Student: A phenylalanine at the start of a helix is the landmark of this site. It belongs to our target, a DNA-binding MarR family transcriptional regulator from Actinomycetes.

The target sequence is: MDDDQSTEEHGPSALDSMLCFGLYAAARAMNRRYTTLLAPWGLTYPQYLVLIVLWEQPTVTISEIADKLMLDLGTTSPLVKRLDERGLLSRERSISDERRVVVRATEQGLAMREQLAHIPACIADATNITFPEFTSTLSTLHNVTSHLSTASAAGADVIERQN

The starting minibinder, 84 residues long, is: GPVRLRIETPEQERLFLQAVKELYRIVRDPANKKKTADELAEIFQRLVAERGIEISLKVARFVVEALRDSGEEYARMLGVSPND

The two are predicted to dock like this:
Amino acid sequence: MDDDQSTEEHGPSALDSMLCFGLYAAARAMNRRYTTLLAPWGLTYPQYLVLIVLWEQPTVTISEIADKLMLDLGTTSPLVKRLDERGLLSRERSISDERRVVVRATEQGLAMREQLAHIPACIADATNITFPEFTSTLSTLHNVTSHLSTASAAGADVIERQN
Amino acid sequence: GPVRLRIETPEQERLFLQAVKELYRIVRDPANKKKTADELAEIFQRLVAERGIEISLKVARFVVEALRDSGEEYARMLGVSPND
């Protein structure tokens, strides 16, 4: 009789029961899959997200993009700059407020929506989930994100002030 | 192994989008109001197959349900005009 202790090496771990690790792992896996799917079009996943914002609202400020994507300006500005260099959007500083940068989708940037129309179906294929699973999961993730963002801000203030 | 959706060239993308636009028209047509999601998924599977692209029934059903449930929002995500 063989001692099969090695099967425990790849079995469940404490991480498998932690929501935080589940979200971390899923986000990493999703990012890698989007990277593969977007590579033929020369786009990164964050750049794709910026385009999605512009496809819904073709004229926005960099601040609005940052807010919608839950990013800071320091992360958002380089993403927008690279898309501008690709000709997918343009940036203009407001004449009345030089701190306000207006971002507009170009015709090429708008055309990318049709060129990437298969991406949602490819993601559904890659994750192998049903549409009801998708809607249920997305609803739960929206609730978690909203609650933690509010609680995290309140908690961060308390922690910093106590030091 | 299981059928995988592969769209790797601009021509395949154009053909896939064509099939999606036709599906959206079918889904919105009152004559098809009584069709089930499975029946519509089979139709979409054939539309894509006619264009040389394989798609599983599970993924086809996902697309059908998204177009029926989310309406204009998902149609815009697929690059389909809300005025089709």

How should I read comparisons between its variants?

Tutor: Every structure and binding effect here is inferred by computation, not observed in an experiment. Each round mutates the binder and compares it with the baseline, the best design so far. The starting design has no reliably predicted position on the target.

Student: What does Lys21Glu/Lys58Ile/Phe62Tyr do?

Tutor: Predicted affinity decreases. The binder reverses a charge in helix 1, while in helix 3 it loses a charge and gains a ring hydroxyl. Neither version docks convincingly, so contacts cannot explain the loss. The start remains the baseline.

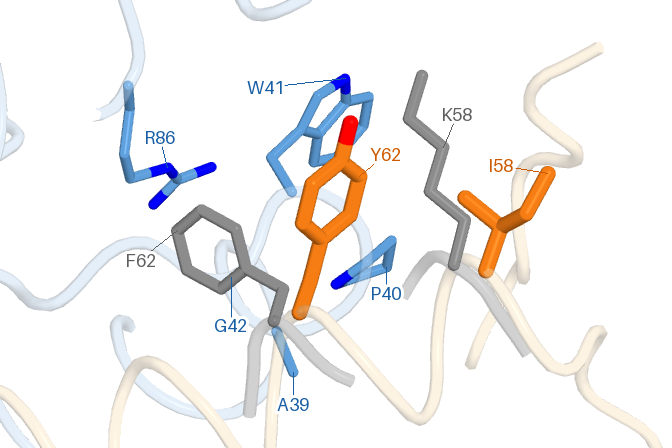
Phe62Tyr and Lys58Ile near target Pro40, Trp41 and Arg86, with the old binder laid onto the new pose, old side chains in gray, new ones in orange and target residues in blue. Only one of the repeated predictions is pictured each time, with dashes for its possible hydrogen bonds; the text goes by what most predictions agree on, which may be fewer bonds.

Student: And Phe62Leu/Gly79Tyr?

Tutor: That pair ranks lower. It trades an aromatic ring in helix 3 for a smaller aliphatic group and puts a bulky residue in place of a flexible loop glycine. The binder's placement stays uncertain, and neither mutation is kept.

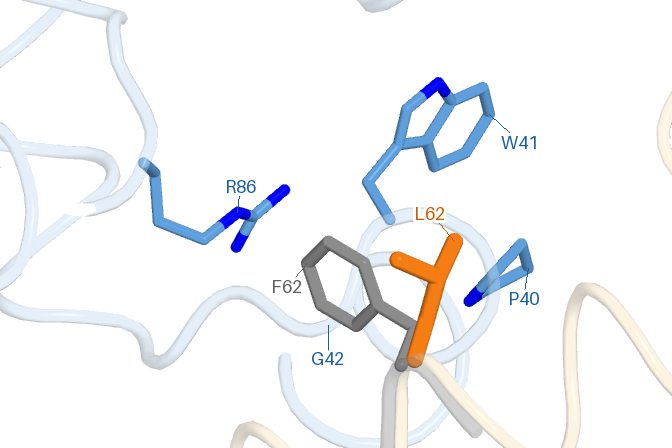
Phe62Leu near target Pro40, Trp41 and Arg86, with the old binder overlaid on the new pose.

Student: How about Phe62Tyr/Tyr74Asp?

Tutor: It is predicted to impair binding and is dropped. Alongside the added hydroxyl, a large aromatic in helix 4 becomes a short acid. That reduces the available nonpolar surface, though there is no dependable interface to interpret.

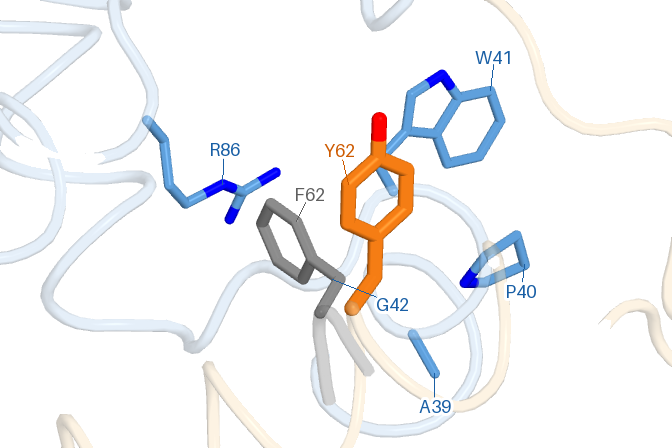
Phe62Tyr beside target Ala39, Pro40 and Trp41, with the old binder superimposed on the new pose.

Student: What happens with Leu5Tyr/Lys58Ser?

Tutor: The result is a predicted loss. A loop leucine becomes aromatic, and a long basic side chain in helix 3 becomes small and polar. With the docking unresolved, the cause is unclear, and the baseline stands.

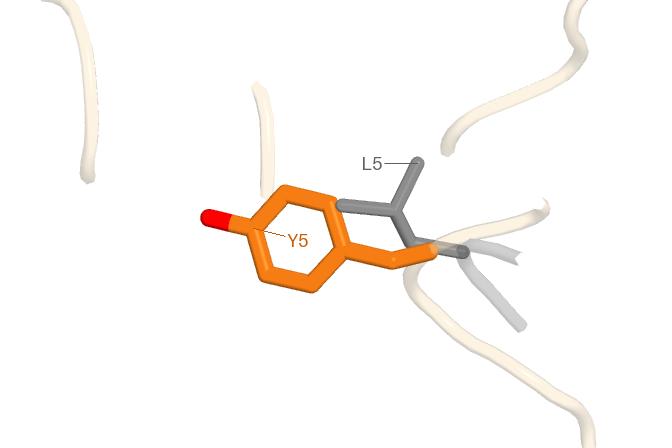
Leu5Tyr, with the old binder laid onto the new pose and no target residue near enough to draw.

Student: Where does Glu13Ala/Phe16Trp/Glu54Arg land?

Tutor: It ranks lower than the start and is set aside. Helix 1 loses an acid and gains a larger ring, while a loop charge is reversed. No trustworthy pose emerges, and the verdict applies only to the combination.

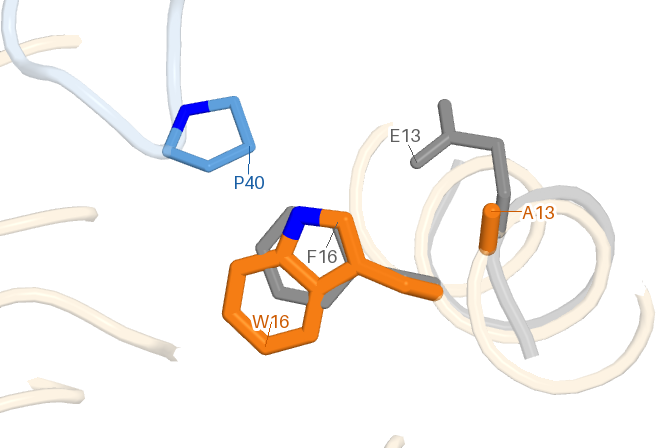
Glu13Ala and Phe16Trp near target Pro40, with the old binder overlaid on the new pose.

Student: What about Glu65Leu/Arg76Tyr?

Tutor: This is computed to be unfavorable, so the start is still the baseline. Charged residues in helices 3 and 4 become more hydrophobic, but the extra nonpolar surface does not give the binder a well-defined position.

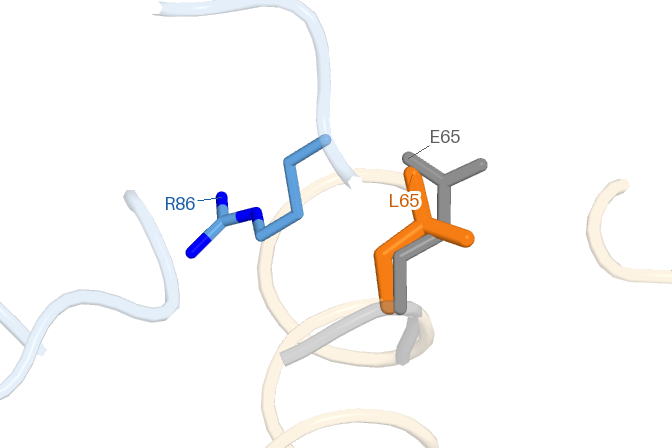
Glu65Leu near target Arg86, with the old binder superimposed on the new pose.

Student: And Arg4Tyr/Glu13Ala?

Tutor: Predicted affinity increases greatly, making this the new baseline. The binder now has a defined pose. Its Ala13, in helix 1, rests against target Gln115, while its loop residue Tyr4 only grazes target Asp125. A small neutral side chain plausibly fits against the target helix better than glutamate, especially with the target's acidic Glu114 nearby. Still, two mutations arrive together, and Glu13Ala also appears in a lower-ranked combination, so it cannot take sole credit.

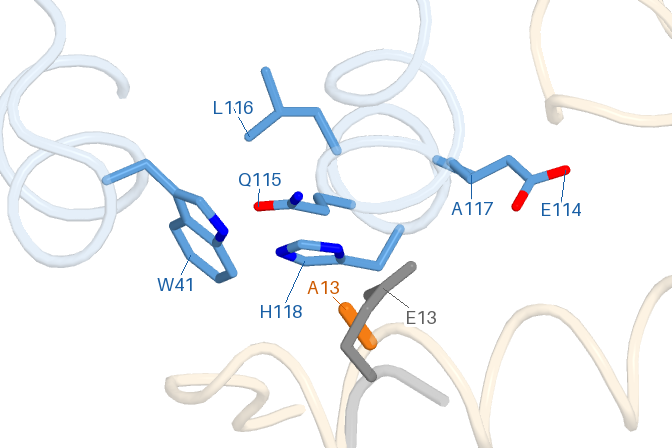
Glu13Ala with target Trp41, Glu114, Gln115 and His118.

Student: From there, what does Tyr4Arg/Phe16Trp/Lys21Arg do?

Tutor: It is predicted to improve binding, and all three mutations carry forward. Restoring the binder's Arg4 turns a glancing contact into a salt bridge with target Asp125. In helix 1, Trp16 lies against target His118 and Ala121 as the phenylalanine does, but offers a broader ring. Binder Arg21 preserves the lysine's salt bridge to target Glu114. Their contributions cannot be separated, though tyrosine is evidently unnecessary at position 4.

This design shares Ala13 and Trp16 with the lower-ranked variant of round five and differs only at positions 21 and 54, which shows how much accompanying mutations can matter.

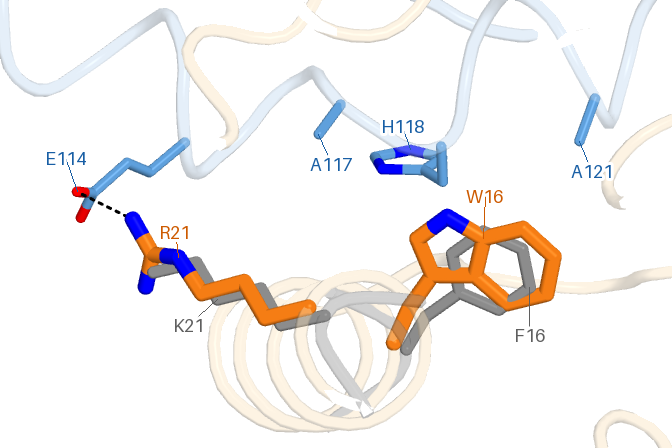
Phe16Trp and Lys21Arg with target Glu114, Ala117, His118 and Ala121.

Student: How does Glu8Arg/Ala13Leu fare?

Tutor: It brings a large predicted loss and is discarded. In the baseline, the binder's loop residue Glu8 brushes target Pro40 and Trp41, and its Ala13 sits against target Gln115. The variant no longer docks reliably. Leucine may be too big for the space alanine occupies, although the charge reversal could also be responsible.

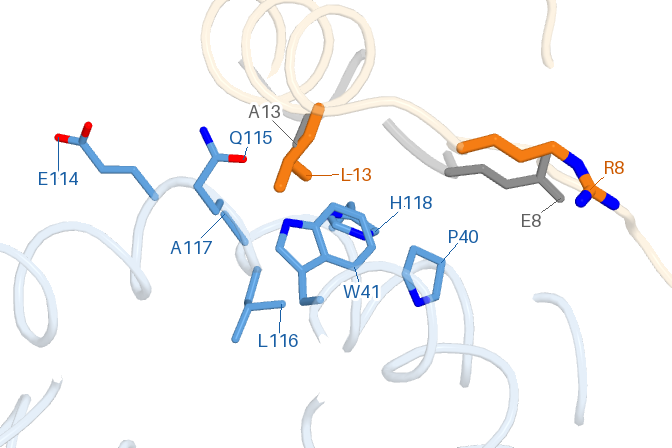
Ala13Leu and Glu8Arg near target Pro40, Trp41 and Gln115, with the variant laid onto the earlier design's pose.

Student: What about Pro10Leu/Tyr74Arg?

Tutor: Predicted affinity decreases sharply, and the baseline stays. Binder Pro10 in helix 1 makes only light contact with target Trp41 and Gln115, and binder Tyr74 has no consistent partner at this stage, yet replacing both leaves the pose uncertain. Those contacts hardly explain it. Proline might help start its helix, or arginine might suit the nearby nonpolar target surface poorly.

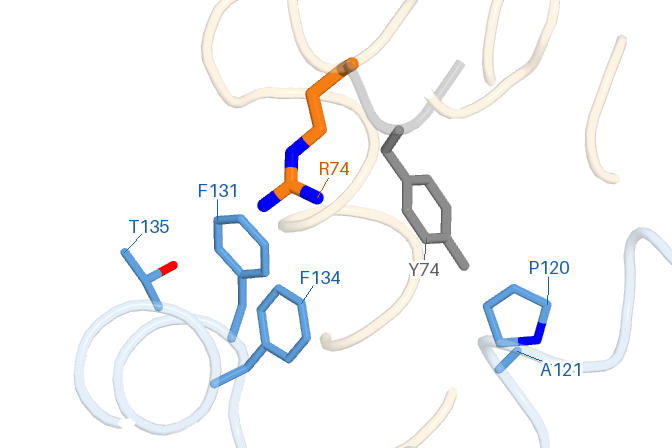
Tyr74Arg near target Pro120, Phe131 and Phe134, with the variant placed in the earlier design's pose.

Student: And Ile7Ser/Pro10Ser/Ala66Val?

Tutor: That ranks far lower and is not kept. Binder Ser7 still meets target His118, but with much less nonpolar surface than isoleucine. Ser10 skims target Gln115 without reaching Trp41, and Val66 in helix 3 keeps alanine's contact with target Phe131. Elsewhere, binder Trp16 gains contact with target Ala117, while binder Leu5 loses both its packing and its backbone hydrogen bond to target Asp125. One reading is that Ile7 helps hold the binder's opening loop in place.

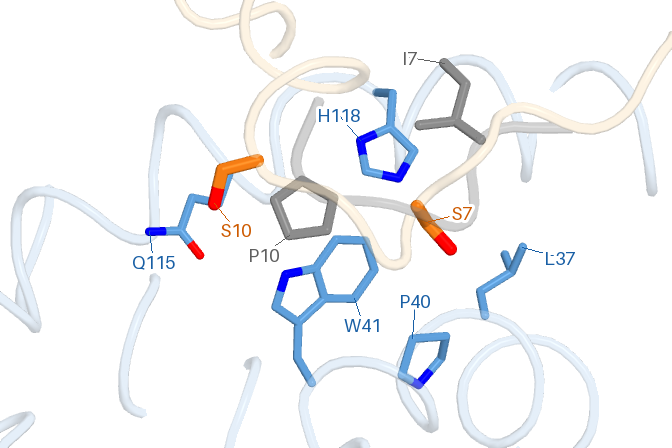
Ile7Ser and Pro10Ser with target Pro40, Trp41, Gln115 and His118.

Student: What comes of Arg4Tyr/Met77Phe?

Tutor: Predicted affinity is essentially unchanged, so the baseline is retained. Position 4 gives up its salt bridge to target Asp125 for a faint contact. In helix 4, Phe77 keeps methionine's contact with target Pro120 and also reaches target Ile52. The added packing may offset the lost charge pair, or both effects may simply be small.

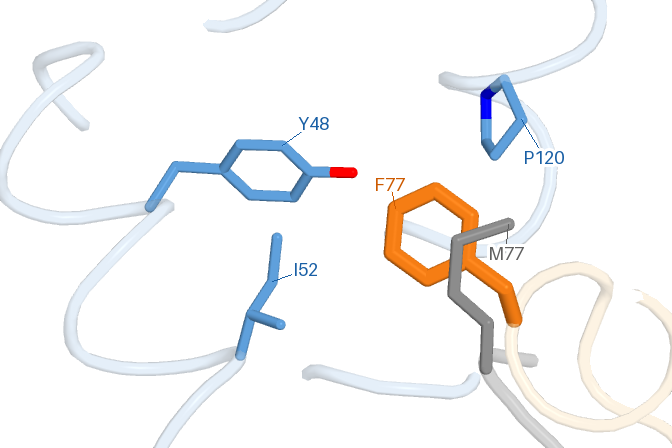
Met77Phe with target Tyr48, Ile52 and Pro120.

Student: How about Phe62Glu/Ala66Ser?

Tutor: It is computed to be strongly unfavorable and is dropped. The baseline's Phe62 nestles among target Ala124, Ile129, Thr130, Phe131 and Phe134, and its Ala66 also meets target Phe131. With both mutations, the binder has no dependable placement. Burying a carboxylate in a largely hydrophobic patch is costly, which makes Phe62Glu the likelier cause, though the polar serine may contribute.

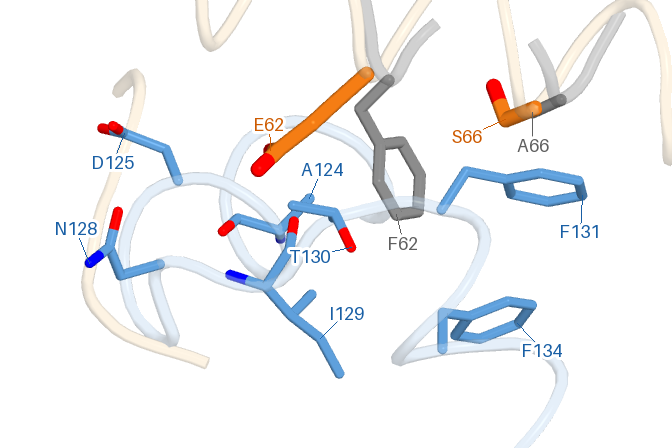
Phe62Glu and Ala66Ser near target Ile129, Phe131 and Phe134, with the variant overlaid on the earlier design's pose.

Student: What does Ile7Glu/Pro10His/Lys58Asn do?

Tutor: It is predicted to impair binding severely, and none of it carries forward. Binder His10 gains packing and a hydrogen bond with target Trp41, but Glu7 loses isoleucine's contact with target His118. The binder's Lys58 packs against and hydrogen-bonds to target Asn128, whereas Asn58 only brushes that region. Binder Leu5 again loses its hold on target Asp125. Both variants that make position 7 polar share this loss, suggesting a need for a hydrophobic residue there, though both also replace Pro10.

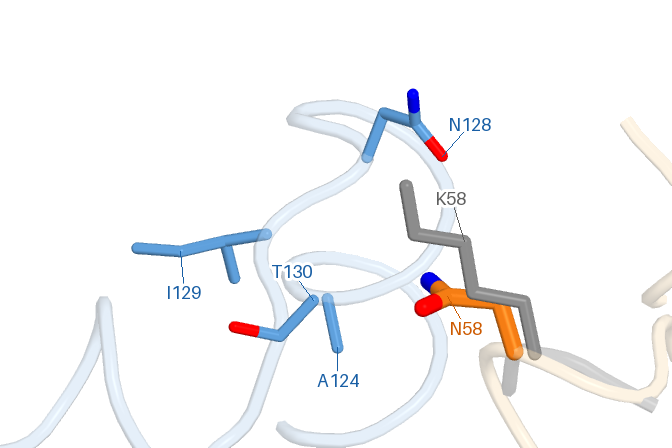
Lys58Asn with target Ala124, Asn128, Ile129 and Thr130.

Student: And Lys58Asn/Ser70Gly?

Tutor: This gives a predicted gain and becomes the baseline. Both mutations lie in helix 3. Asn58 gives up lysine's packing and hydrogen bonds with target Asn128, leaving a marginal contact, and Gly70 grazes target Phe131 just as serine does. The contacts do not account for the gain. The result does suggest that those hydrogen bonds are dispensable, and that the previous round's loss owes more to positions 7 and 10.

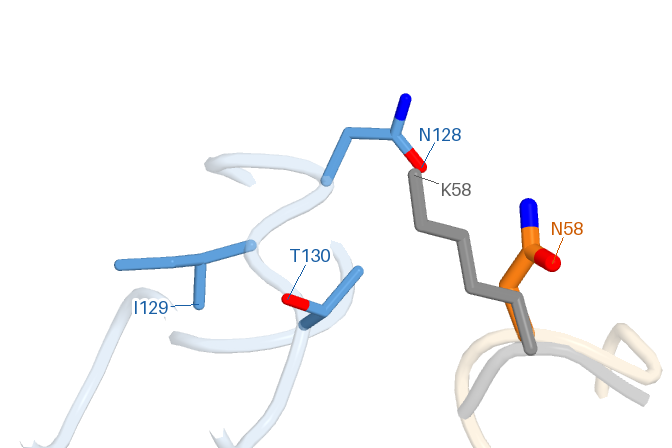
Lys58Asn beside target Asn128, Ile129 and Thr130.

Student: What happens with Val3Pro/Val59Leu?

Tutor: It ranks about level with the baseline and is not adopted. Binder loop position 3 lightly touches target Asp125 either way. In helix 3, Leu59 keeps valine's contact with target Asp125 and adds target Ala121, while binder Leu17 picks up target Ala117. Extra contacts need not raise predicted affinity.

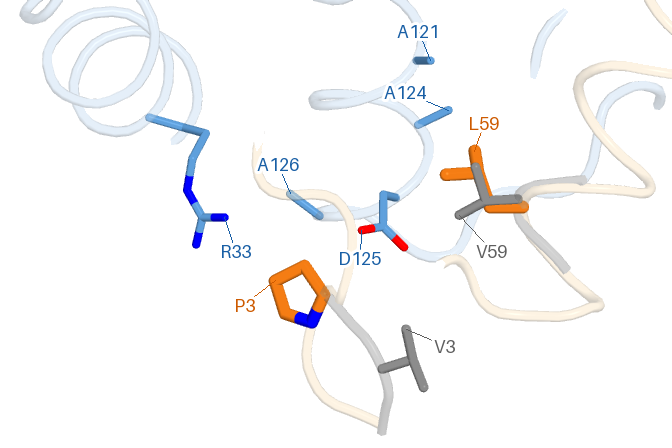
Val59Leu and Val3Pro with target Arg33, Ala121, Ala124 and Asp125.

Student: And Leu17Glu/Phe62Tyr?

Tutor: Predicted affinity decreases, so the baseline holds. Binder Leu17 in helix 1 lies against target Glu114, and glutamate there brings two negative charges together. Tyr62 meets the same target residues as phenylalanine, while binder Met77 loses contact with target Pro120. Repulsion is a plausible cause, but the hydroxyl may also sit poorly in the hydrophobic patch. Every variant containing Phe62Tyr ranks lower, though none tests it alone.

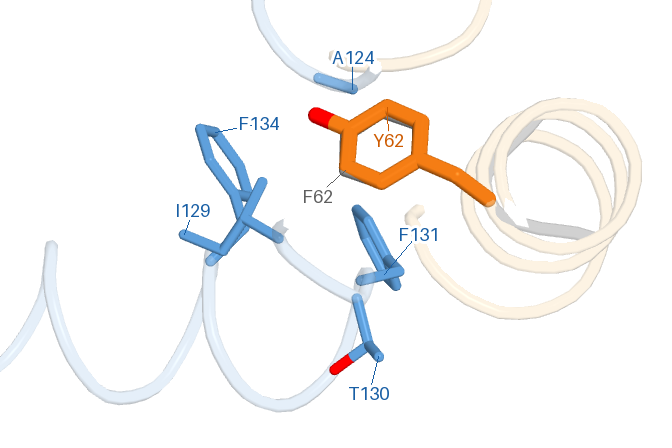
Phe62Tyr with target Ala124, Ile129, Thr130, Phe131 and Phe134.

Student: Which design ranks highest overall?

Tutor: The one from round fifteen, which differs from the start by Glu13Ala/Phe16Trp/Lys21Arg/Lys58Asn/Ser70Gly. It ranks far higher than the start and has a confidently predicted interface.

Its sequence is: GPVRLRIETPEQARLWLQAVRELYRIVRDPANKKKTADELAEIFQRLVAERGIEISLNVARFVVEALRDGGEEYARMLGVSPND

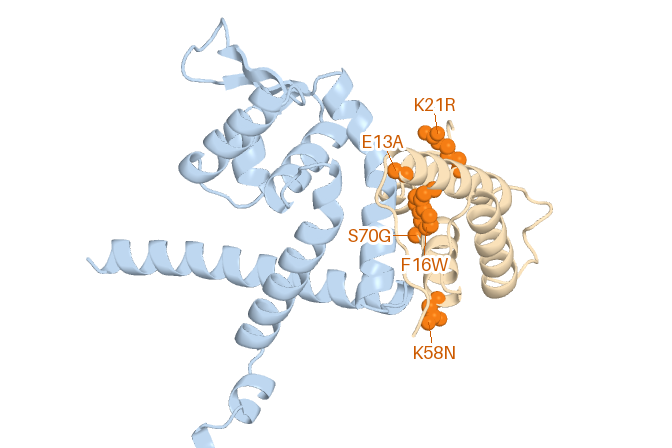
The whole final complex, with the target in pale blue, the binder in pale orange and side chains that differ from the start as orange spheres.

Student: So what does this target want from a binder?

Tutor: The predictions favor nonpolar cover for the patch around target Phe131 and Phe134. The binder supplies Phe62 at the center, with Glu65, Ala66 and, in the final model, Tyr74 packed alongside, while its Met77 covers target Pro120.

Along the target helix from Glu114 to Ala121, they favor a small residue at binder position 13, an aromatic at 16, a hydrophobic residue at 17 and a positive charge at 21. In the binder's opening loop, Ile7 rests on target His118, while the Leu5 backbone and Arg4 engage target Asp125, although that salt bridge appears replaceable.

They disfavor combinations that put acids at binder positions 17 or 62, polar residues at 7 or bulk at 13, or that replace Pro10 or Tyr74. Since every round changes several residues, each of these preferences remains an inference.